# Substitutions in an antibody Fv against a bacterial pleckstrin homology domain-containing protein

Target, Bacterial Pleckstrin homology domain-containing protein: MALFGNAHTVDPASAQQEYARLLGPGERVHAAFLLIRDTILFTDRRLILVDKQGITGKKVEYHSIPYRSITHFAVETAGTFDLDAELKIWISGSPTPVQKTFTKGVDIYEVQAILTQFVAR

Starting antibody Fv, numbered sequentially along each chain: VH: QVQLVQSGAEVKKPGASVKVSCKASGYTFTNDYINWVRQAPGQGLEWMGNIYPYYGITNYNEKFKNRVTMTRDTSTSTVYMELSSLRSEDTAVYYCARVRYLSNIYWGQGTLVTVSS VL: DIVMTQSPDSLAVSLGERATINCKSSQSLVFNPLFGMALTWYQQKPGQPPKLLIYWGSKRASGVPDRFSGSGSGTDFTLTISSLQAEDVAVYYCQNNLYEQATFGGGTKVEIK

The two are predicted to dock like this:
Amino acid sequence: MALFGNAHTVDPASAQQEYARLLGPGERVHAAFLLIRDTILFTDRRLILVDKQGITGKKVEYHSIPYRSITHFAVETAGTFDLDAELKIWISGSPTPVQKTFTKGVDIYEVQAILTQFVAR
Amino acid sequence: QVQLVQSGAEVKKPGASVKVSCKASGYTFTNDYINWVRQAPGQGLEWMGNIYPYYGITNYNEKFKNRVTMTRDTSTSTVYMELSSLRSEDTAVYYCARVRYLSNIYWGQGTLVTVSS
Amino acid sequence: DIVMTQSPDSLAVSLGERATINCKSSQSLVFNPLFGMALTWYQQKPGQPPKLLIYWGSKRASGVPDRFSGSGSGTDFTLTISSLQAEDVAVYYCQNNLYEQATFGGGTKVEIK
């Protein structure tokens, strides 16, 4: 995939404004990644999965996962990030992981580094 | 302040190669794509490819893939674009551009490469 | 490959009048509808690098006057200058930011009539 700009990454200030009504007092967006119909927000408190649902995509689910609830995570890639990659996140008390596919061109190692920063403390 | 400073103008003969440098300053030189775009005199903009400096991963426009090489030197925060087997139609201004978000694009000053016999 | 087609090639508009520039992509540039289309507009004056005007199809870059607006849908995009000023004389380019080869439109030269 050839990218002039990183269309899959959103300026945190823009994401802060777009999702302001979801955020608690003083909560700051650290990073935001755009998938097809989905957005993944990393804040200083939690991971928020913004998932468009329904036939028209007009229903939206906001799935908040406190970092402390994440027990482990896995990244599957073909060895470089120019191919699709898969993120799996296990939440305490839930045996089935939350699973998200990142399209090629997303630096999945940056995503993993952000998770490490907030989860592996 | 973000700055991209390119190497100076070059005059080349057909069949030679040129290597243009782009030195970045004012930000962390790792996680931002550096793109190369050229513009022939009186013509439009043409994307040549990019490089992700931290890993050295490159993406080339199919038109140039057999003649272009993009590299970086992380110790000097510099990227390079080398174009081989030069032809007169390769005469252009060559720009580097740093892109982290679509809202923020920083351009180098441009490097004129003239290919003439 | 995504082909970006601009029209017209050149445009002469009286000062204070509306200028309209069209750009068409051969494929949809919708990636995430919450942020818009992966379509960028640039302004370029002679001897200068391109200047970012509009990103995500409709968002104005910092310092861009509000007489510039971008609009469009999936494959058809418009840059509008609501009241042309003398400093708006330039060549305008659209660009695809989504697909495997970032491609520019051929440009539209805007002149004062």

Every structure and binding effect described here was computed from predicted models; none was measured at the bench.

## Heavy-chain S103N with light-chain E100D

Introduced into the binder, heavy-chain S103N (CDR-H3) and light-chain E100D (CDR-L3) gave an affinity that was predicted to be improved, and the pair became the template. Heavy-chain Ser103 had made only marginal contact with target Asp11; Asn103 packed against it. Light-chain Glu100 had touched target Met1 and formed a salt bridge with target Lys104. Asp100 kept that salt bridge and added a backbone-to-backbone hydrogen bond with target Ala2. The acid suits the lysine, but the mutant does not show which substitution helped.

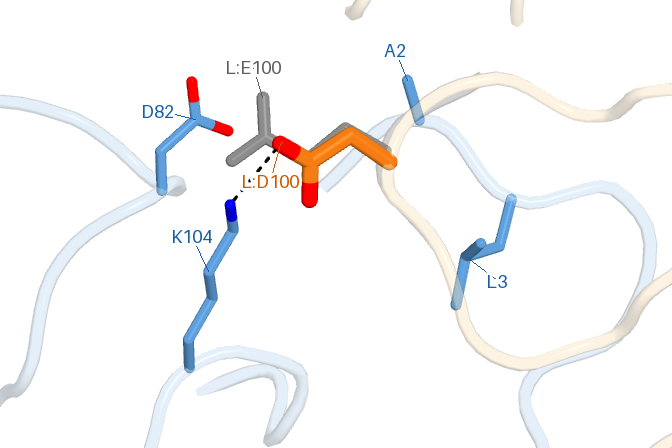
Light-chain E100D, with the old side chain in gray, the new one in orange and target residues Ala2, Leu3, Asp82 and Lys104 in blue; the old binder is laid onto the new pose. These views use one predicted model apiece and draw its polar contacts as dashes; some don't hold up in repeat predictions, and the text doesn't count them.

## Heavy-chain Y101L with light-chain A38G

For heavy-chain Y101L (CDR-H3) with light-chain A38G (CDR-L1), binding to the target was predicted to be far lower, and the template stood. Heavy-chain Tyr101 had packed against target Thr9, Val10, Asp11 and Pro12, while light-chain Ala38 only grazed target Ala7. The mutant had no reliable modelled placement, so its contacts cannot be compared. Leucine is smaller than tyrosine and lacks the aromatic ring, which may have left the Thr9–Pro12 stretch poorly covered.

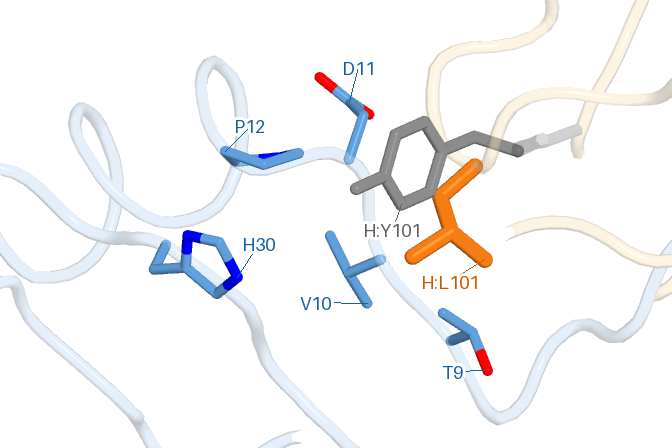
Heavy-chain Y101L near target residues Thr9, Val10, Asp11, Pro12 and His30, with the variant laid onto the earlier design's pose.

## Heavy-chain N59Y with light-chain F35Y

In this binder, heavy-chain N59Y (CDR-H2) and light-chain F35Y (CDR-L1) together were predicted to reduce binding sharply; the template was kept. The heavy-chain Asn59 side chain had hydrogen-bonded to the backbone of target Met1, and Tyr59 kept only packing there. Light-chain Phe35 had lain against target Val10, Ser14, Glu18 and Leu34; Tyr35 retained Val10 and Leu34. Tyrosine's added hydroxyl may have been unwelcome in that largely greasy spot, but the two effects cannot be separated.

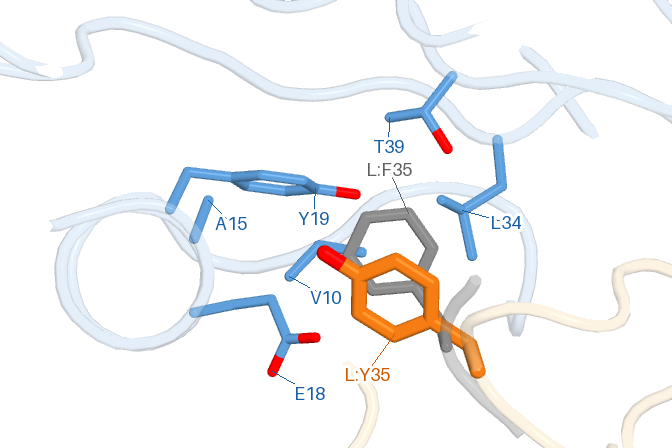
Light-chain F35Y near target residues Val10, Ala15, Glu18, Tyr19, Leu34 and Thr39, with the old binder laid onto the new pose.

## Heavy-chain Y54K with light-chain L34D

Binding-wise, the mutant carrying heavy-chain Y54K (CDR-H2) and light-chain L34D (CDR-L1) was predicted to be improved, and it became the new template. Neither Tyr54 nor Lys54 held a steady target contact. Light-chain Leu34 had packed against target Glu18, whereas Asp34 formed a salt bridge with target Lys52 and a hydrogen bond to target Tyr19. Asp34 also sat near the like-charged Glu18, a cost that the lysine pairing plausibly outweighed. Any contribution from Lys54 remains unresolved.

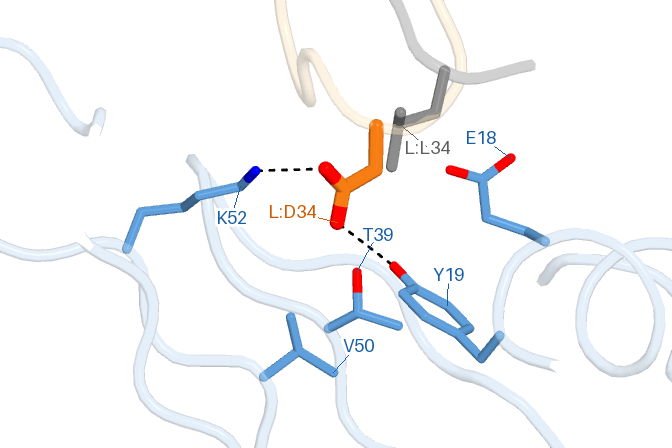
Light-chain L34D near target residues Glu18, Tyr19, Thr39, Val50 and Lys52.

## Heavy-chain Y33V with light-chain L98R

Introduced into the binder, heavy-chain Y33V (CDR-H1) and light-chain L98R (CDR-L3) gave an affinity that was predicted to be strongly compromised, so the template was unchanged. Neither original residue had a steady target contact. In the mutant, Val33 packed against target Phe81, Asp82 and Leu83, while Arg98 paired with target Glu76 and hydrogen-bonded to the backbone of target Ala78. These contacts belonged to a different pose, however, so they do not explain the loss residue by residue.

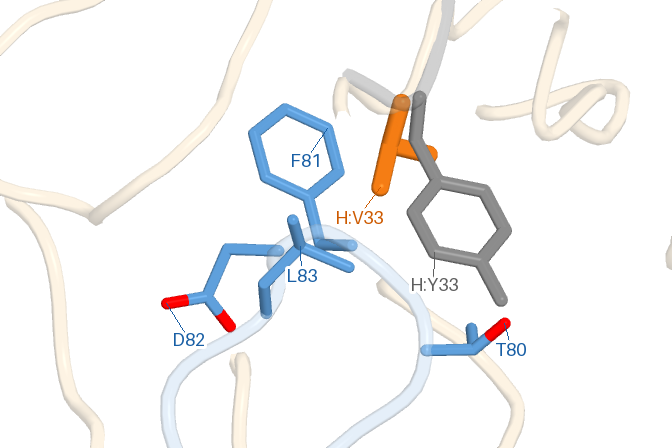
Heavy-chain Y33V near target residues Thr80, Phe81, Asp82 and Leu83, with the old binder laid onto the new pose.

## Light-chain A102S

For light-chain A102S (CDR-L3), binding to the target was predicted to hold steady, and the template kept its alanine. Ala102 had packed against target Phe4; Ser102 touched the neighboring Leu3 instead. Both side chains are small, which may be why the exchange was tolerated.

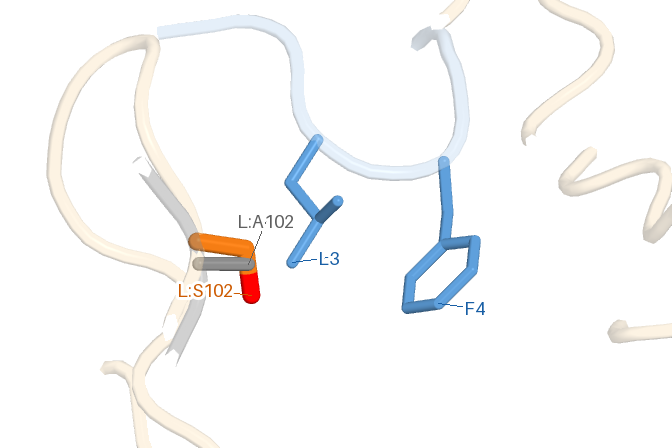
Light-chain A102S near target residues Leu3 and Phe4.

## Light-chain N32L

In this binder, light-chain N32L (CDR-L1) was predicted to reduce binding, and the template was retained. The Asn32 side chain had hydrogen-bonded to target Thr39 and to the backbones of target Leu35 and Asp38, besides packing against target Leu34. Leu32 kept none of this and merely lay against target Lys52. Leucine cannot form side-chain hydrogen bonds, a likely reason for the loss. With this single substitution, the effect belongs to position 32.

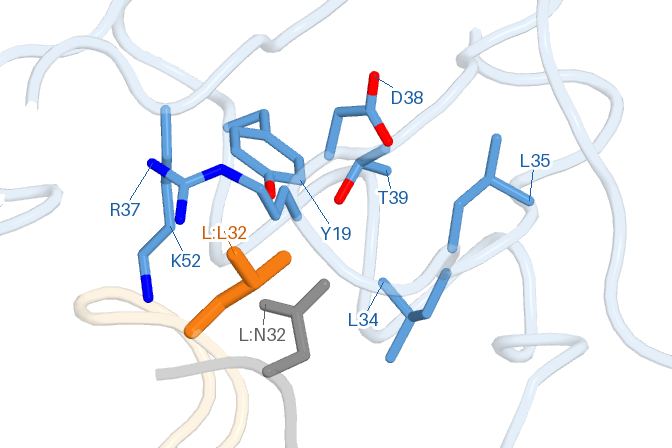
Light-chain N32L near target residues Tyr19, Leu34, Leu35, Arg37, Asp38, Thr39 and Lys52.

## Heavy-chain K54H with light-chain N97Y

Binding-wise, the mutant with heavy-chain K54H (CDR-H2) and light-chain N97Y (CDR-L3) was predicted to be impaired, and the template stayed in place. Heavy-chain position 54 had no steady target contact before or after. Light-chain Asn97 had only brushed target Phe4, and Tyr97 packed against target Ala7. Since contacts were gained rather than lost, they do not explain the result.

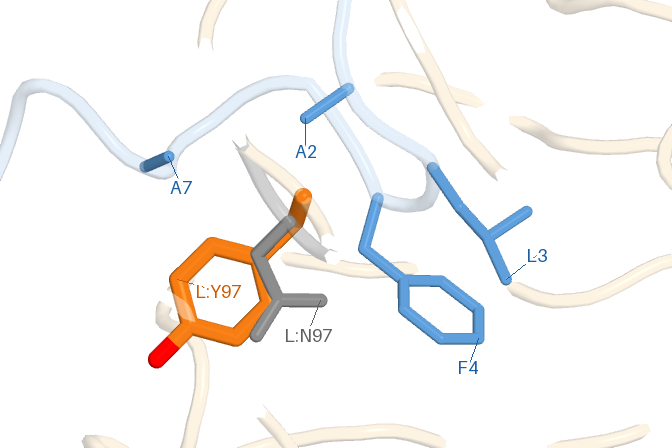
Light-chain N97Y near target residues Ala2, Leu3, Phe4 and Ala7.

## Heavy-chain N35Y with light-chain F35H

Introduced into the binder, heavy-chain N35Y (CDR-H1) and light-chain F35H (CDR-L1) gave an affinity that was predicted to be severely compromised; the template was untouched. Heavy-chain Asn35 had packed against target Phe4, and light-chain Phe35 against target Val10, Glu18, Tyr19 and Leu34. No dependable pose emerged for the mutant. Tyrosine is much bulkier than asparagine, and histidine more polar than phenylalanine, so either change could have contributed.

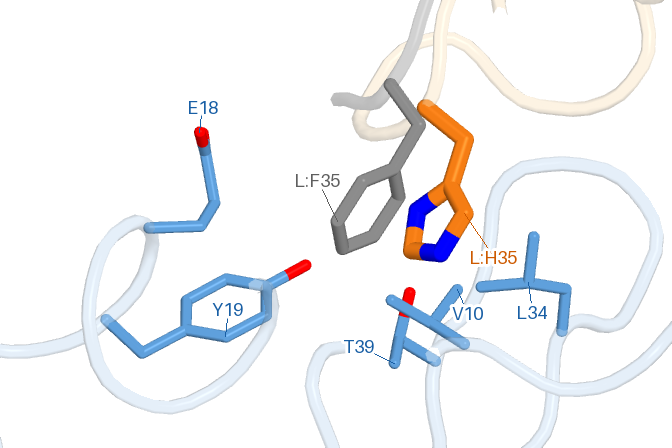
Light-chain F35H near target residues Val10, Glu18, Tyr19, Leu34 and Thr39, with the variant laid onto the earlier design's pose.

## Heavy-chain N31S with heavy-chain R100W

For heavy-chain N31S (CDR-H1) and R100W (CDR-H3), binding to the target was predicted to be lower, and the template remained. Position 31 had no steady target contact with either residue. Arg100 had lightly touched target Asn6 and Glu110; Trp100 made a hydrogen bond to Asn6 through its own backbone. Tryptophan lacks arginine's positive charge, which may matter beside the acidic Glu110, although heavy-chain Lys54 formed a salt bridge there in the mutant.

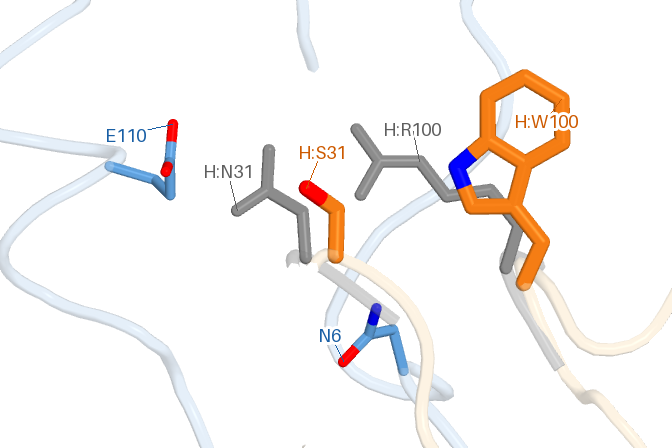
Heavy-chain R100W and N31S, with target residues Asn6 and Glu110.

## Light-chain D34N with light-chain D100Q

In this binder, light-chain D34N (CDR-L1) and D100Q (CDR-L3) together were predicted to reduce binding, leaving the template as it was. Asn34 still hydrogen-bonded to target Tyr19 and Lys52 but gave up Asp34's salt bridge with Lys52. Gln100 packed against target Lys104 and Gly105 without Asp100's salt bridge to Lys104. Removing two negative charges that faced lysines probably weakened the interface, though the share of each is unknown.

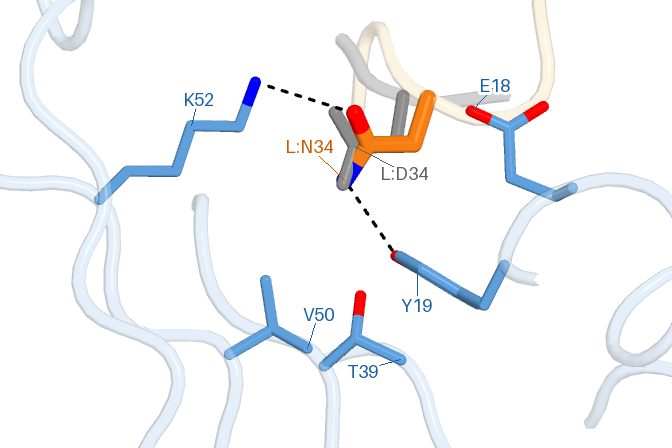
Light-chain D34N near target residues Glu18, Tyr19, Thr39, Val50 and Lys52.

## Heavy-chain Y101L with heavy-chain L102M

Binding-wise, the mutant with heavy-chain Y101L and L102M (both CDR-H3) was predicted to be badly impaired, and the template was kept. Tyr101 had again covered target Thr9 through Pro12, while Leu102 had packed against target Ala7. No trustworthy placement was obtained. The loss of tyrosine's aromatic bulk is a plausible common thread with the earlier Y101L mutant, but L102M may have added to the damage.

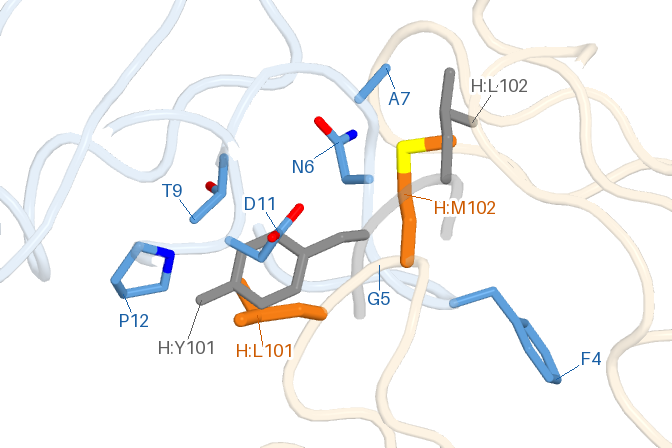
Heavy-chain Y101L and L102M near target residues Phe4, Gly5, Asn6, Ala7, Thr9, Asp11 and Pro12.

## Light-chain Q101P

Introduced into the binder, light-chain Q101P (CDR-L3) gave an affinity that was predicted to be improved, and it joined the template. Neither Gln101 nor Pro101 had a steady target contact. Elsewhere, the heavy-chain Tyr33 side chain gained a hydrogen bond to the backbone of target Gly105, and heavy-chain Tyr52 and Tyr55 packed against target Phe81. These distant changes do not clearly explain the gain; the Tyr33 bond had also appeared in weaker mutants.

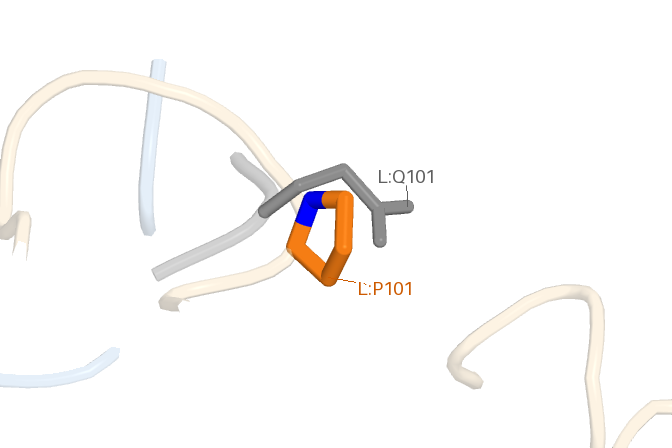
Light-chain Q101P, with no target residue close enough to be drawn.

## Heavy-chain Y55H with heavy-chain N103F

For heavy-chain Y55H (CDR-H2) and N103F (CDR-H3), binding to the target was predicted to be lower, and the template was not replaced. Tyr55 had packed against target Phe81 and Tyr109; His55 instead hydrogen-bonded to target Asp107. Asn103 had hydrogen-bonded to target Asp11, which Phe103 could only pack against. Less aromatic packing at one site and a lost polar contact at the other both fit the decline.

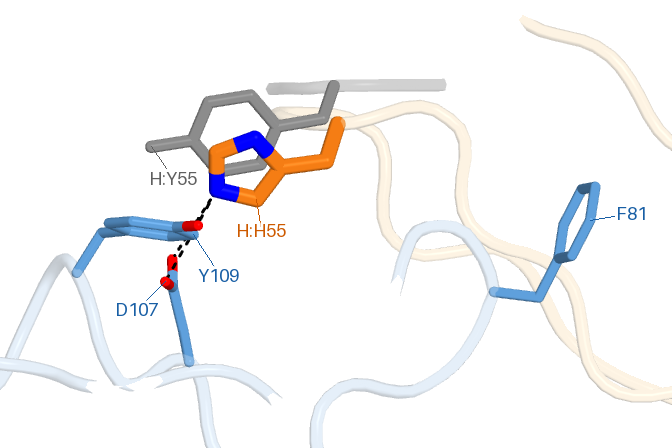
Heavy-chain Y55H near target residues Phe81, Asp107 and Tyr109.

## Heavy-chain R100T

In this binder, heavy-chain R100T (CDR-H3) was predicted to reduce binding sharply, and the template held. Arg100 had hydrogen-bonded to target Asn6 through its backbone, and the mutant had no reliable pose. Threonine, like tryptophan earlier, lacks arginine's positive charge, a possible shared cause. The backbone contact alone does not show why the side chain mattered so much.

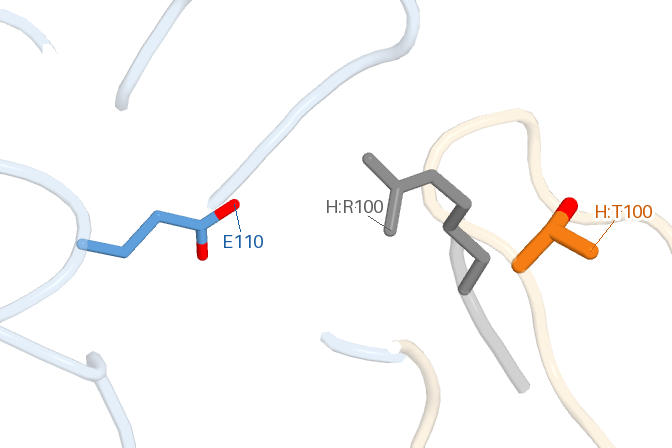
Heavy-chain R100T near target residue Glu110, with the variant laid onto the earlier design's pose.

## Heavy-chain Y33R with heavy-chain I57L

Binding-wise, the mutant with heavy-chain Y33R (CDR-H1) and I57L (CDR-H2) was predicted to be impaired, and the template persisted. Tyr33 had packed against target Leu3 and hydrogen-bonded to the backbone of target Gly105. Arg33 touched target Met1 and formed a salt bridge with target Asp82. Ile57 had covered target Thr80 and Phe81; Leu57 reached only Phe81. The new charge pair apparently did not repay the lost contacts.

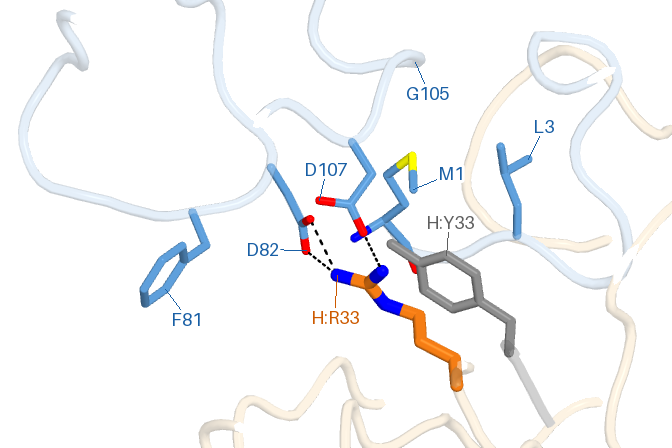
Heavy-chain Y33R near target residues Met1, Leu3, Phe81, Asp82, Gly105 and Asp107.

## Light-chain D100E

Introduced into the binder, light-chain D100E (CDR-L3) gave an affinity that was predicted to be conserved, so the template retained aspartate. Asp100 had formed a salt bridge with target Lys104, whereas Glu100 packed against target Ala2 in the model. Both side chains carry a negative charge, which may explain why they were interchangeable here.

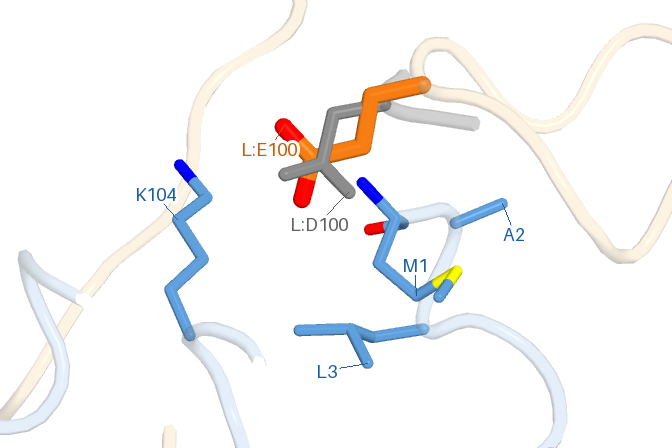
Light-chain D100E near target residues Met1, Ala2, Leu3 and Lys104.

## The final design

The best design carried heavy-chain S103N and Y54K with light-chain L34D, E100D and Q101P. Its binding was predicted to be far better than that of the starting antibody, on an interface modelled with moderate confidence.

Final antibody Fv: VH: QVQLVQSGAEVKKPGASVKVSCKASGYTFTNDYINWVRQAPGQGLEWMGNIYPKYGITNYNEKFKNRVTMTRDTSTSTVYMELSSLRSEDTAVYYCARVRYLNNIYWGQGTLVTVSS VL: DIVMTQSPDSLAVSLGERATINCKSSQSLVFNPDFGMALTWYQQKPGQPPKLLIYWGSKRASGVPDRFSGSGSGTDFTLTISSLQAEDVAVYYCQNNLYDPATFGGGTKVEIK

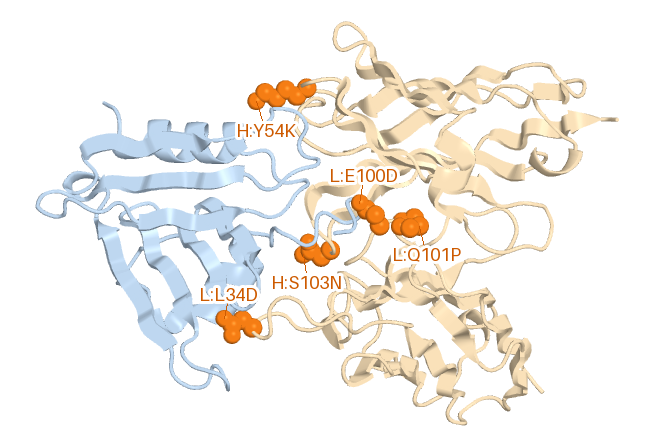
The whole final complex, with the target in pale blue, the binder in pale orange and the side chains that differ from the start as orange spheres.

## What this target wants from a binder

The predictions favor a heavy chain that surrounds target Phe4 with Asn35, Trp47, Val99 and Trp107 and covers Thr9–Pro12 with an aromatic residue at position 101. Leucine at 101 failed in both mutants that carried it, though always with a partner. Arg100 appears worth keeping: threonine alone was very damaging, and tryptophan also lost ground in a pair. Tyrosines at 33 and 55 look favorable, with the caution that their replacements were tested only in combinations.

On the light chain, the clearest single-substitution lesson is to keep a hydrogen-bonding asparagine at position 32, facing Leu35, Asp38 and Thr39. An acid at 34 is favored near Lys52, despite Glu18 close by; both leucine and asparagine scored below aspartate there, again in paired mutants. Phenylalanine at 35 seems best left alone, since tyrosine and histidine each accompanied large losses. Position 100 accepted either acid, position 102 accepted alanine or serine, and proline at 101 helped without touching the target.

The predictions advise against greasy replacements for Asn32, loss of charge at heavy-chain Arg100, and trading established contacts for a new salt bridge elsewhere.